# Nanobody design against a Microbacteriaceae ParB/Sulfiredoxin domain-containing protein

Target sequence: MLWHPDPAAHDYDAAASYLALTIRAKDARRIADRLRAAKSTSFKAKDILRASALPLLPRDNPDVAKQLGRIAVGEPLSPCLIVRGDLAGGRPAQIADGYHRVCASNYIDEDADIPVRIVGL

Starting nanobody (VHH) binder, numbered sequentially along the chain: QVQLQESGGGLVQTGGSLRLSCKASGRTDSIYLMAWSRQAPGKQREFVASIFLDEGSTYYSGSVKGRFTVSRDNAKETVYLQMNDLKPEDSAVYYCAALGLRFSGGSAKMVRYWGRGTQVTVSS

The two are predicted to dock like this:
């Protein structure tokens, strides 16, 4: 499974838009800027889903299926953007961009490492 | 091992139609998705369409949606790409790909298979 080395520029905008549903828009943009500056790391698809308290979406979900088709033809995927959770405070991780890519990757190989950029809130 | 063989390419005029076939052979029972991609000279390979072999759901790139239809014949282990209203920008080598699952040590692993491609040329 191929991954771009860095997220696309528009992925940070998508992450900011997602975060702005729950925090102020200027704070969401600040987090997206910190994600842009963060170093790459990796986590397993199954661990990302569990830490985010999100379900594995079915293969026939339109956006998951789109990612599976891209994997089949060898198009690289963009790394995911994550806001770190707080276990002691009960806040799950947030997949600010890449939830469908996490699901698609899990169907391909549940132990596959997904490249991510991750920052605290 | 799975082998994929594309056929049905050729020369067609703008506005015309072609149907591509991709026949899978070998250990095909583990394949759950087949897809078409294309590559024009000097350009990157791009996704065209995909189909799930178990339930038949289909997905298309925006550039071909409404003009192309992917379908399957599981008895013949063949997937088709019906291309209508062809345009010069559709000229490319079209490749078939498949995703299968292989179970090892209690884990499922992805296996990808590739065809050799078939040329489609759309004249103005």
């Amino acid at each position: 499974m191929l991954w771009h080395p860095d997220p696309a520029a528009h992925d940070y905008d998508a992450a900011a838009s997602y975060l702005a549903l729950t925090i102020r828009a200027k704070d969401a943009r600040r987090i997206a800027d910190r994600l842009r500056a963060a170093k790459s790391t990796s986590f397993k698809a199954k661990d990302i889903l569990r830490a985010s308290a999100l379900p594995l979406l079915p293969r026939d979900n339109p956006d998951v299926a789109k990612q599976l088709g891209r994997i089949a033809v060898g198009e690289p995927l963009s790394p995911c953007l994550i806001v770190r959770g707080d276990l002691a405070g009960g806040r799950p991780a947030q997949i600010a961009d890449g939830y469908h890519r996490v699901c698609a990757s899990n169907y391909i190989d549940e132990d596959a490492d997904i490249p991510v950029r991750i920052v605290g809130l | 091992q799975v082998q994929l063989q594309e056929s049905g390419g050729g020369l067609v005029q703008t506005g015309g139609s072609l149907r591509l076939s991709c026949k899978a052979s070998g250990r095909t029972d583990s394949i759950y998705l087949m897809a078409w991609s294309r590559q024009a000279p000097g350009k990157q390979r791009e996704f065209v369409a995909s189909i799930f072999l178990d339930e038949g759901s289909t997905y298309y790139s925006g550039s071909v949606k409404g003009r192309f239809t992917v379908s399957r014949d599981n008895a013949k282990e063949t997937v088709y790409l019906q291309m209508n209203d062809l345009k010069p920008e559709d000229s490319a080598v079209y490749y078939c790909a498949a995703l299968g699952l292989r179970f090892s040590g209690g884990s499922a692993k992805m296996v990808r298979y590739w065809g050799r491609g078939t040329q489609v040329t759309v004249s103005s």

The structures and binding effects described here come from computation, not from measurement.

## CDR3 and CDR2 around the target helices

Round 1 tests L99F in CDR3, and with this mutation in place the binder is predicted to hold the target more loosely. Binder L99 rests against A72, in a target helix. The phenylalanine variant cannot be placed reliably, so its contacts are unknown. A rigid aromatic ring may be too bulky for the space that leucine fills, and L99 stays.

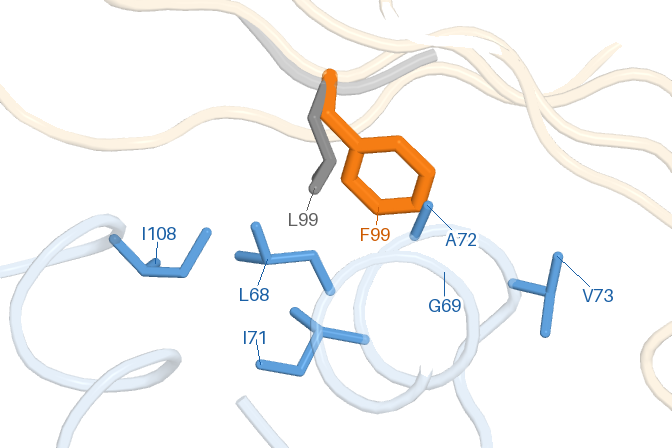
L99F laid onto the earlier design's pose near target L68, I71, A72 and V73, with the old side chain gray, the new one orange and target residues blue. These views use one predicted model apiece and draw its polar contacts as dashes; the description keeps to bonds found in a majority of the models.

In round 2, judged against the best design so far, L101M confers no real change in predicted binding. This CDR3 leucine only grazes target R59, Y107 and I108, and methionine grazes I108 alone. Elsewhere, binder D54 forms a salt bridge with target R59, binder L99 reaches target I71 and binder R112 reaches target G74, while binder F52 loses target A65. These shifts apparently bring no net benefit, and the mutation is not kept.

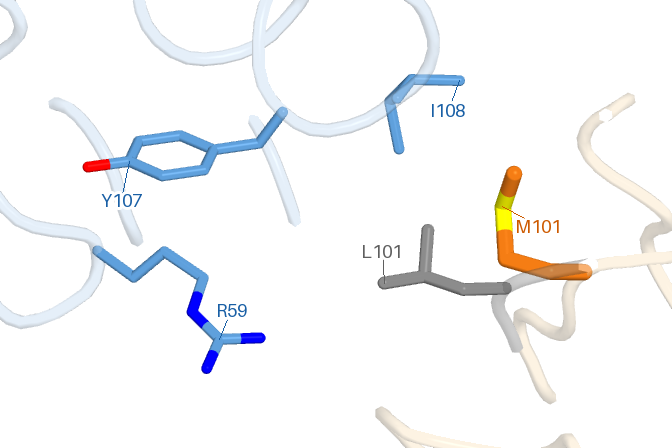
L101M beside target R59, Y107 and I108.

If Y59W is made in CDR2, as in round 3, binding is likely to be comparable. Binder Y59 hydrogen bonds to the backbone of target D60 and lies against target P62 and A65. Tryptophan gives these up and leans on target K66, while binder F52 picks up target D60. Either the new contacts offset the old ones or the tyrosine contributes little. The design keeps Y59 for the next round.

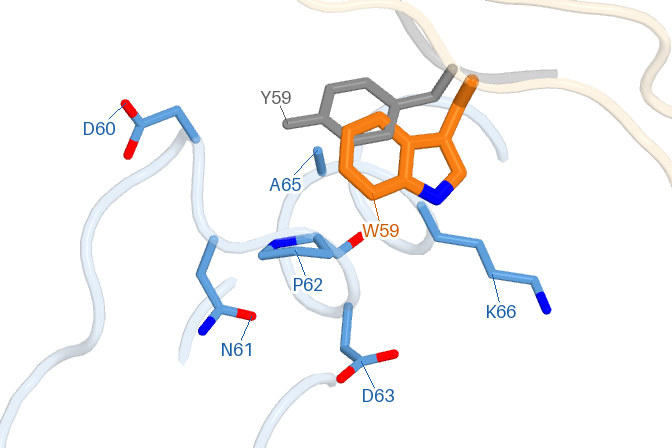
Y59W with target D60, P62, A65 and K66.

Round 4 brings A108F in CDR3, which according to the model probably does not alter affinity. The alanine sits at the fringe of target I108 and D109, and the phenylalanine finds no lasting contact with the target. A large hydrophobic group has little to offer unless it can be buried, which may explain the result. Binder A108 is retained.

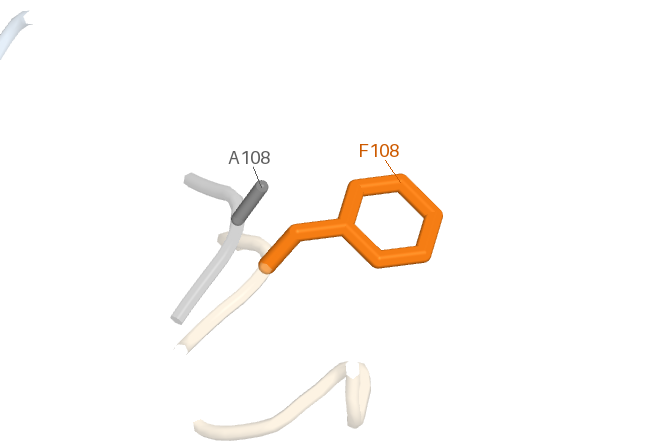
A108F with the old binder laid onto the new pose, and no target residue near enough to be drawn.

## CDR1 and CDR3 opposite target L68 to V73 and I108 to D111

The round 5 mutation, A35V in CDR1, weakens predicted affinity. Binder A35 lightly brushes G69, A72 and V73 on the target helix, and the valine variant has no dependable modelled complex. Light contact need not mean spare room: two extra methyl groups could hold the helix away from the binder or crowd neighboring binder residues. Alanine stays.

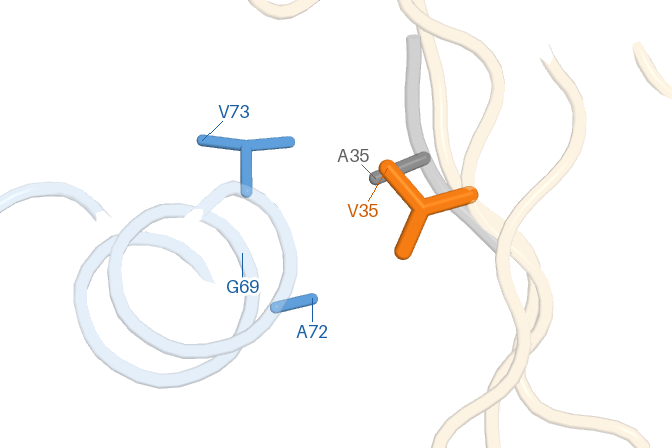
A35V facing target G69, A72 and V73.

Round 6 returns to CDR3 with L99T, and this variant is expected to bind the target more loosely. Threonine is shorter and more polar than the leucine that covers target A72, and the model settles on no clear arrangement for the complex. Taken with L99F, this suggests that the site suits a nonpolar side chain of about leucine's size and shape. L99 is again kept.

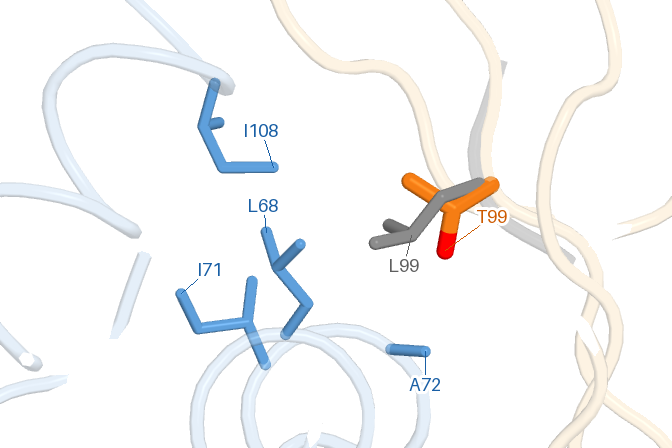
L99T laid onto the earlier design's pose, among target L68, I71, A72 and I108.

Compared with the best design so far, S107Y in round 7 gives diminished predicted binding. This CDR3 serine has only a glancing contact with target D111. The position of the tyrosine variant on the target is uncertain, so contacts cannot explain the loss, though a large ring might disturb the loop's shape. The mutation is dropped.

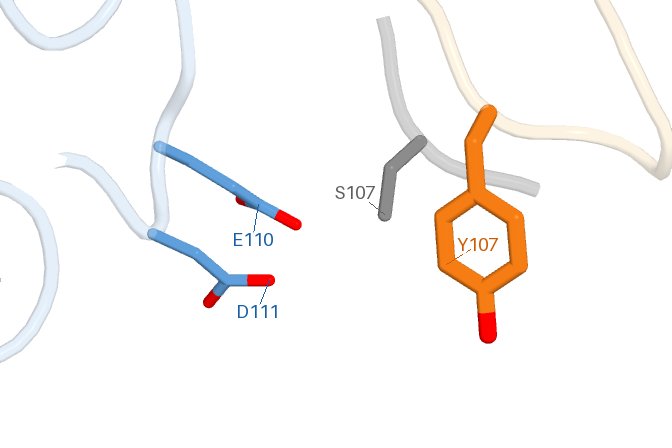
S107Y near target E110 and D111.

With K109S in round 8, binding is likely to be poorer. Binder K109, in CDR3, forms a salt bridge with target D109. Serine has neither the charge nor the reach to replace it, and the variant yields no trustworthy binding geometry. The lost charge pairing is a plausible cause, and the lysine is kept.

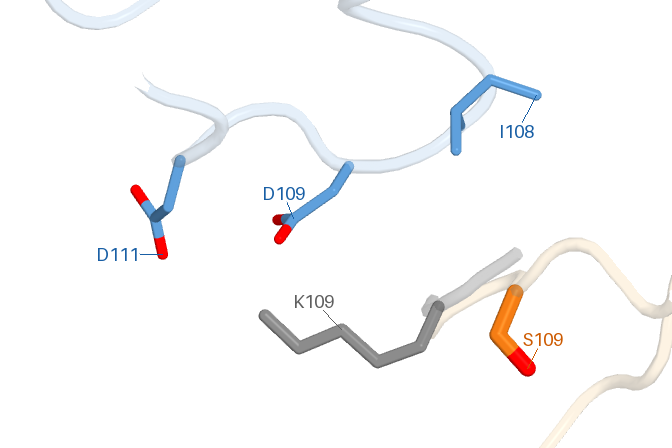
K109S next to target I108, D109 and D111.

Round 9 tries L33W in CDR1, which the model suggests lowers affinity. Binder L33 just reaches target L68 and A72, and with tryptophan there the complex cannot be modelled with confidence. As with A35V, added bulk directly opposite the helix may prevent a close fit. Leucine remains.

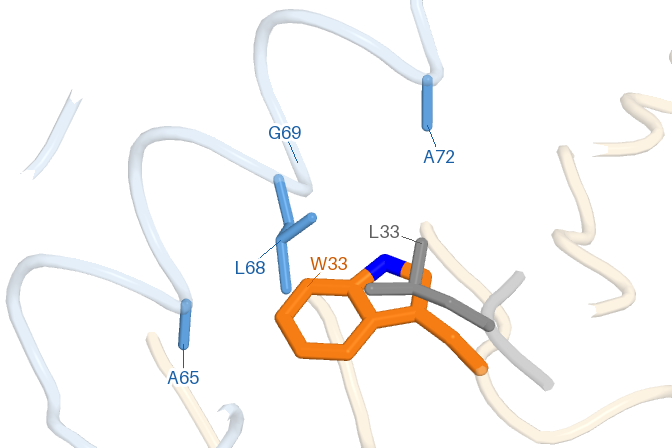
L33W opposite target A65, L68, G69 and A72.

The round 10 mutation, S107N, leaves predicted affinity about as it is. The result is doubtful, because the variant's placement is unreliable and it is unclear whether asparagine keeps the serine's faint contact with target D111. A small polar residue may be easier to accommodate here than tyrosine. S107N is not adopted, so the starting sequence is still the best design so far.

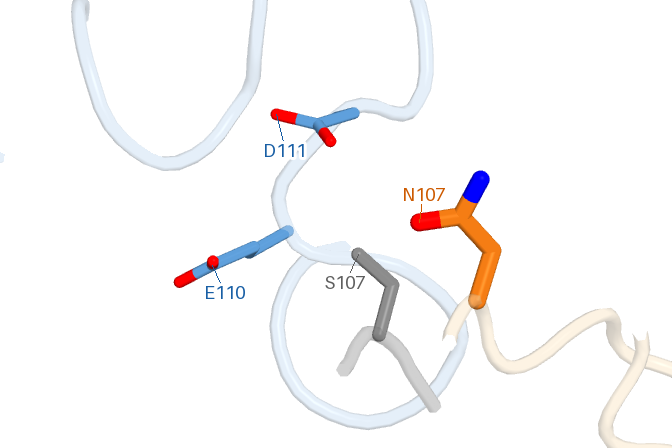
S107N near target E110 and D111.

## CDR2 and CDR1 along target R59 to L68

Once Y59T is introduced in round 11, the binder is predicted to bind more tightly. The CDR2 tyrosine's hydrogen bond to the target D60 backbone is gone, as is its packing against target P62 and A65, and threonine sits against target K66. Tryptophan also reaches K66 without any predicted gain, so that contact alone does not explain the result. A compact side chain may let CDR2 settle more comfortably against the start of the helix. Y59T is carried forward.

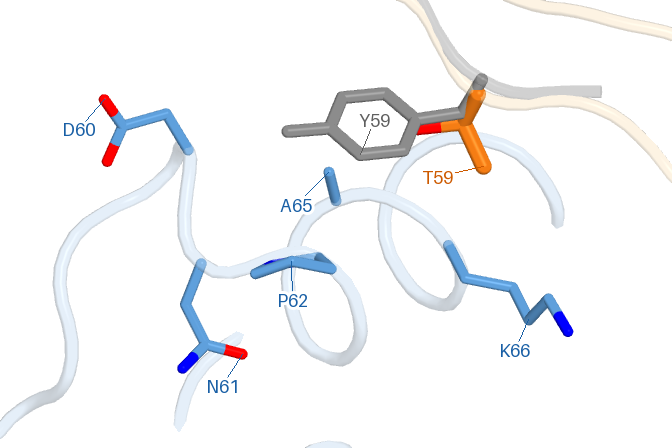
Y59T with target D60, P62, A65 and K66.

In round 12, Y32W in CDR1 confers improved predicted binding over the best design so far, which now carries T59. Binder Y32 lies against target R59, and tryptophan keeps that contact while extending to target L68. An indole ring offers a broad face to an arginine and extra nonpolar surface to a leucine, which probably accounts for the gain. Y32W joins Y59T in the design.

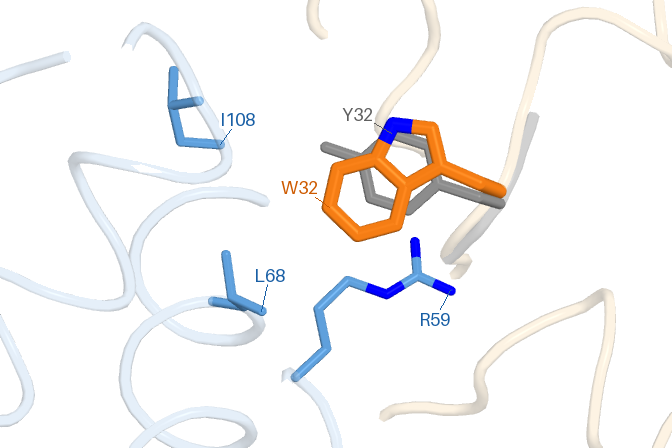
Y32W beside target R59, L68 and I108.

If T59V is made on this double mutant, as in round 13, binding is expected to be comparable. In this comparison both threonine and valine nestle against target A65 and K66. The two have nearly the same shape and valine lacks the hydroxyl, so compact size seems to matter more than hydrogen bonding at binder position 59. Threonine is retained.

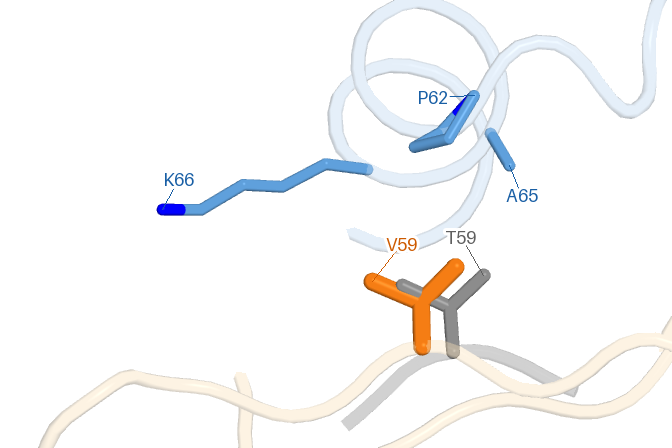
T59V with target P62, A65 and K66.

## CDR3 against target I71, A72 and I108

Round 14 tests R112I, which by the model's estimate lowers affinity. Binder R112 hydrogen bonds to the backbone of target I71 and lies across target A72. Isoleucine preserves the A72 contact but its side chain cannot donate a hydrogen bond, and a new contact between binder F52 and target D60 does not make up the difference. Backbone carbonyls near the end of a helix are good partners for arginine, so that bond is probably worth having. R112 stays.

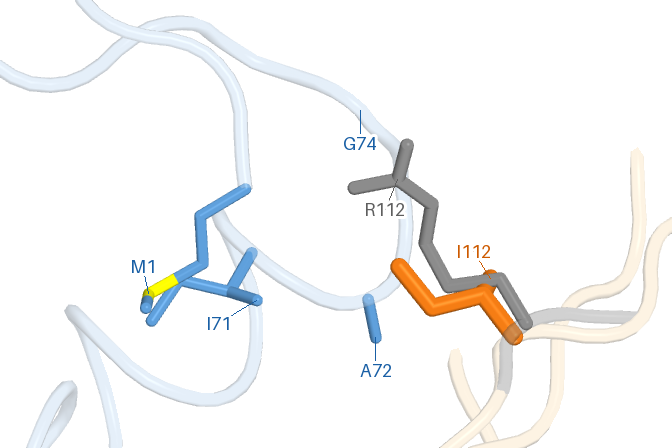
R112I near target I71, A72 and G74.

The round 15 mutation, M110V, improves predicted affinity over the best design so far. Methionine and valine both rest on target I108, and in the variant, binder framework residue F47 also reaches target R70. A short, branched side chain has less flexibility to lose on binding and may let the binder sit closer, although the contacts do not establish this. M110V is kept.

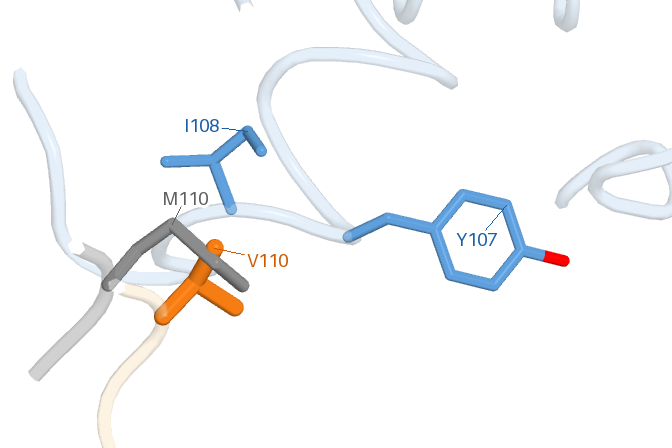
M110V beside target Y107 and I108.

## The complex as a whole

The best design overall is Y32W+Y59T+M110V. It is predicted to bind far better than the starting nanobody, and its interface is modelled with confidence.

Final sequence: QVQLQESGGGLVQTGGSLRLSCKASGRTDSIWLMAWSRQAPGKQREFVASIFLDEGSTTYSGSVKGRFTVSRDNAKETVYLQMNDLKPEDSAVYYCAALGLRFSGGSAKVVRYWGRGTQVTVSS

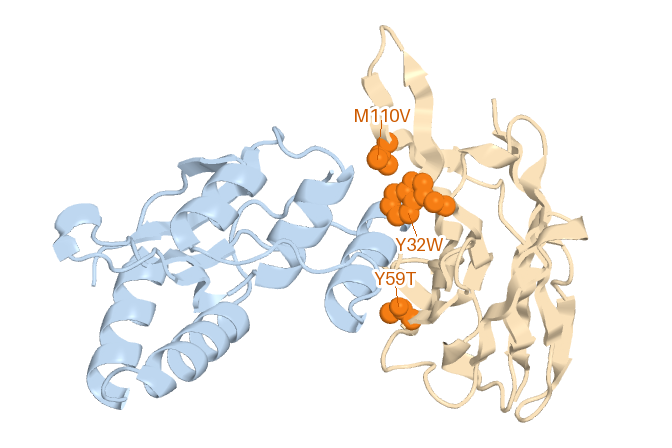
The whole final complex, with the target pale blue, the binder pale orange and the side chains that differ from the start as orange spheres.

## What the target wants from a binder

The predictions favor close, largely nonpolar coverage of the target helix from A65 to V73, supplied by the framework as well as the CDRs. Binder S37, F47, A97 and W114 surround target V73. F47 also covers target G69 and R70 and makes a backbone hydrogen bond to target E75, while W114 reaches target G74. Binder F52 spans target R59, A65 and L68. These binder positions are not varied, so their importance is inferred from the structure alone.

Among the tested positions, the predictions favor tryptophan at binder 32 to span target R59 and L68, and compact threonine or valine at binder 59 against target K66. They favor leucine at binder 99 over target A72, valine at binder 110 against target I108, and arginine at binder 112 to bond with the target I71 backbone.

Lysine is preferred to serine at binder 109, although its salt bridge is not among the final model's contacts. That model does pair binder D54 with target R59, and it leaves binder E55 close to the like-charged target D60, a possible liability that remains untested.

The predictions argue against extra bulk at binder 33 and 35, a ring or a short polar residue at 99, tyrosine at 107, and giving up the hydrogen bond at 112. The substitutions tried at the marginal binder positions 101 and 108 bring no predicted gain. Added size helps in the models where it extends an existing contact, as at binder 32, while at 59 and 110 a smaller, branched side chain is favored.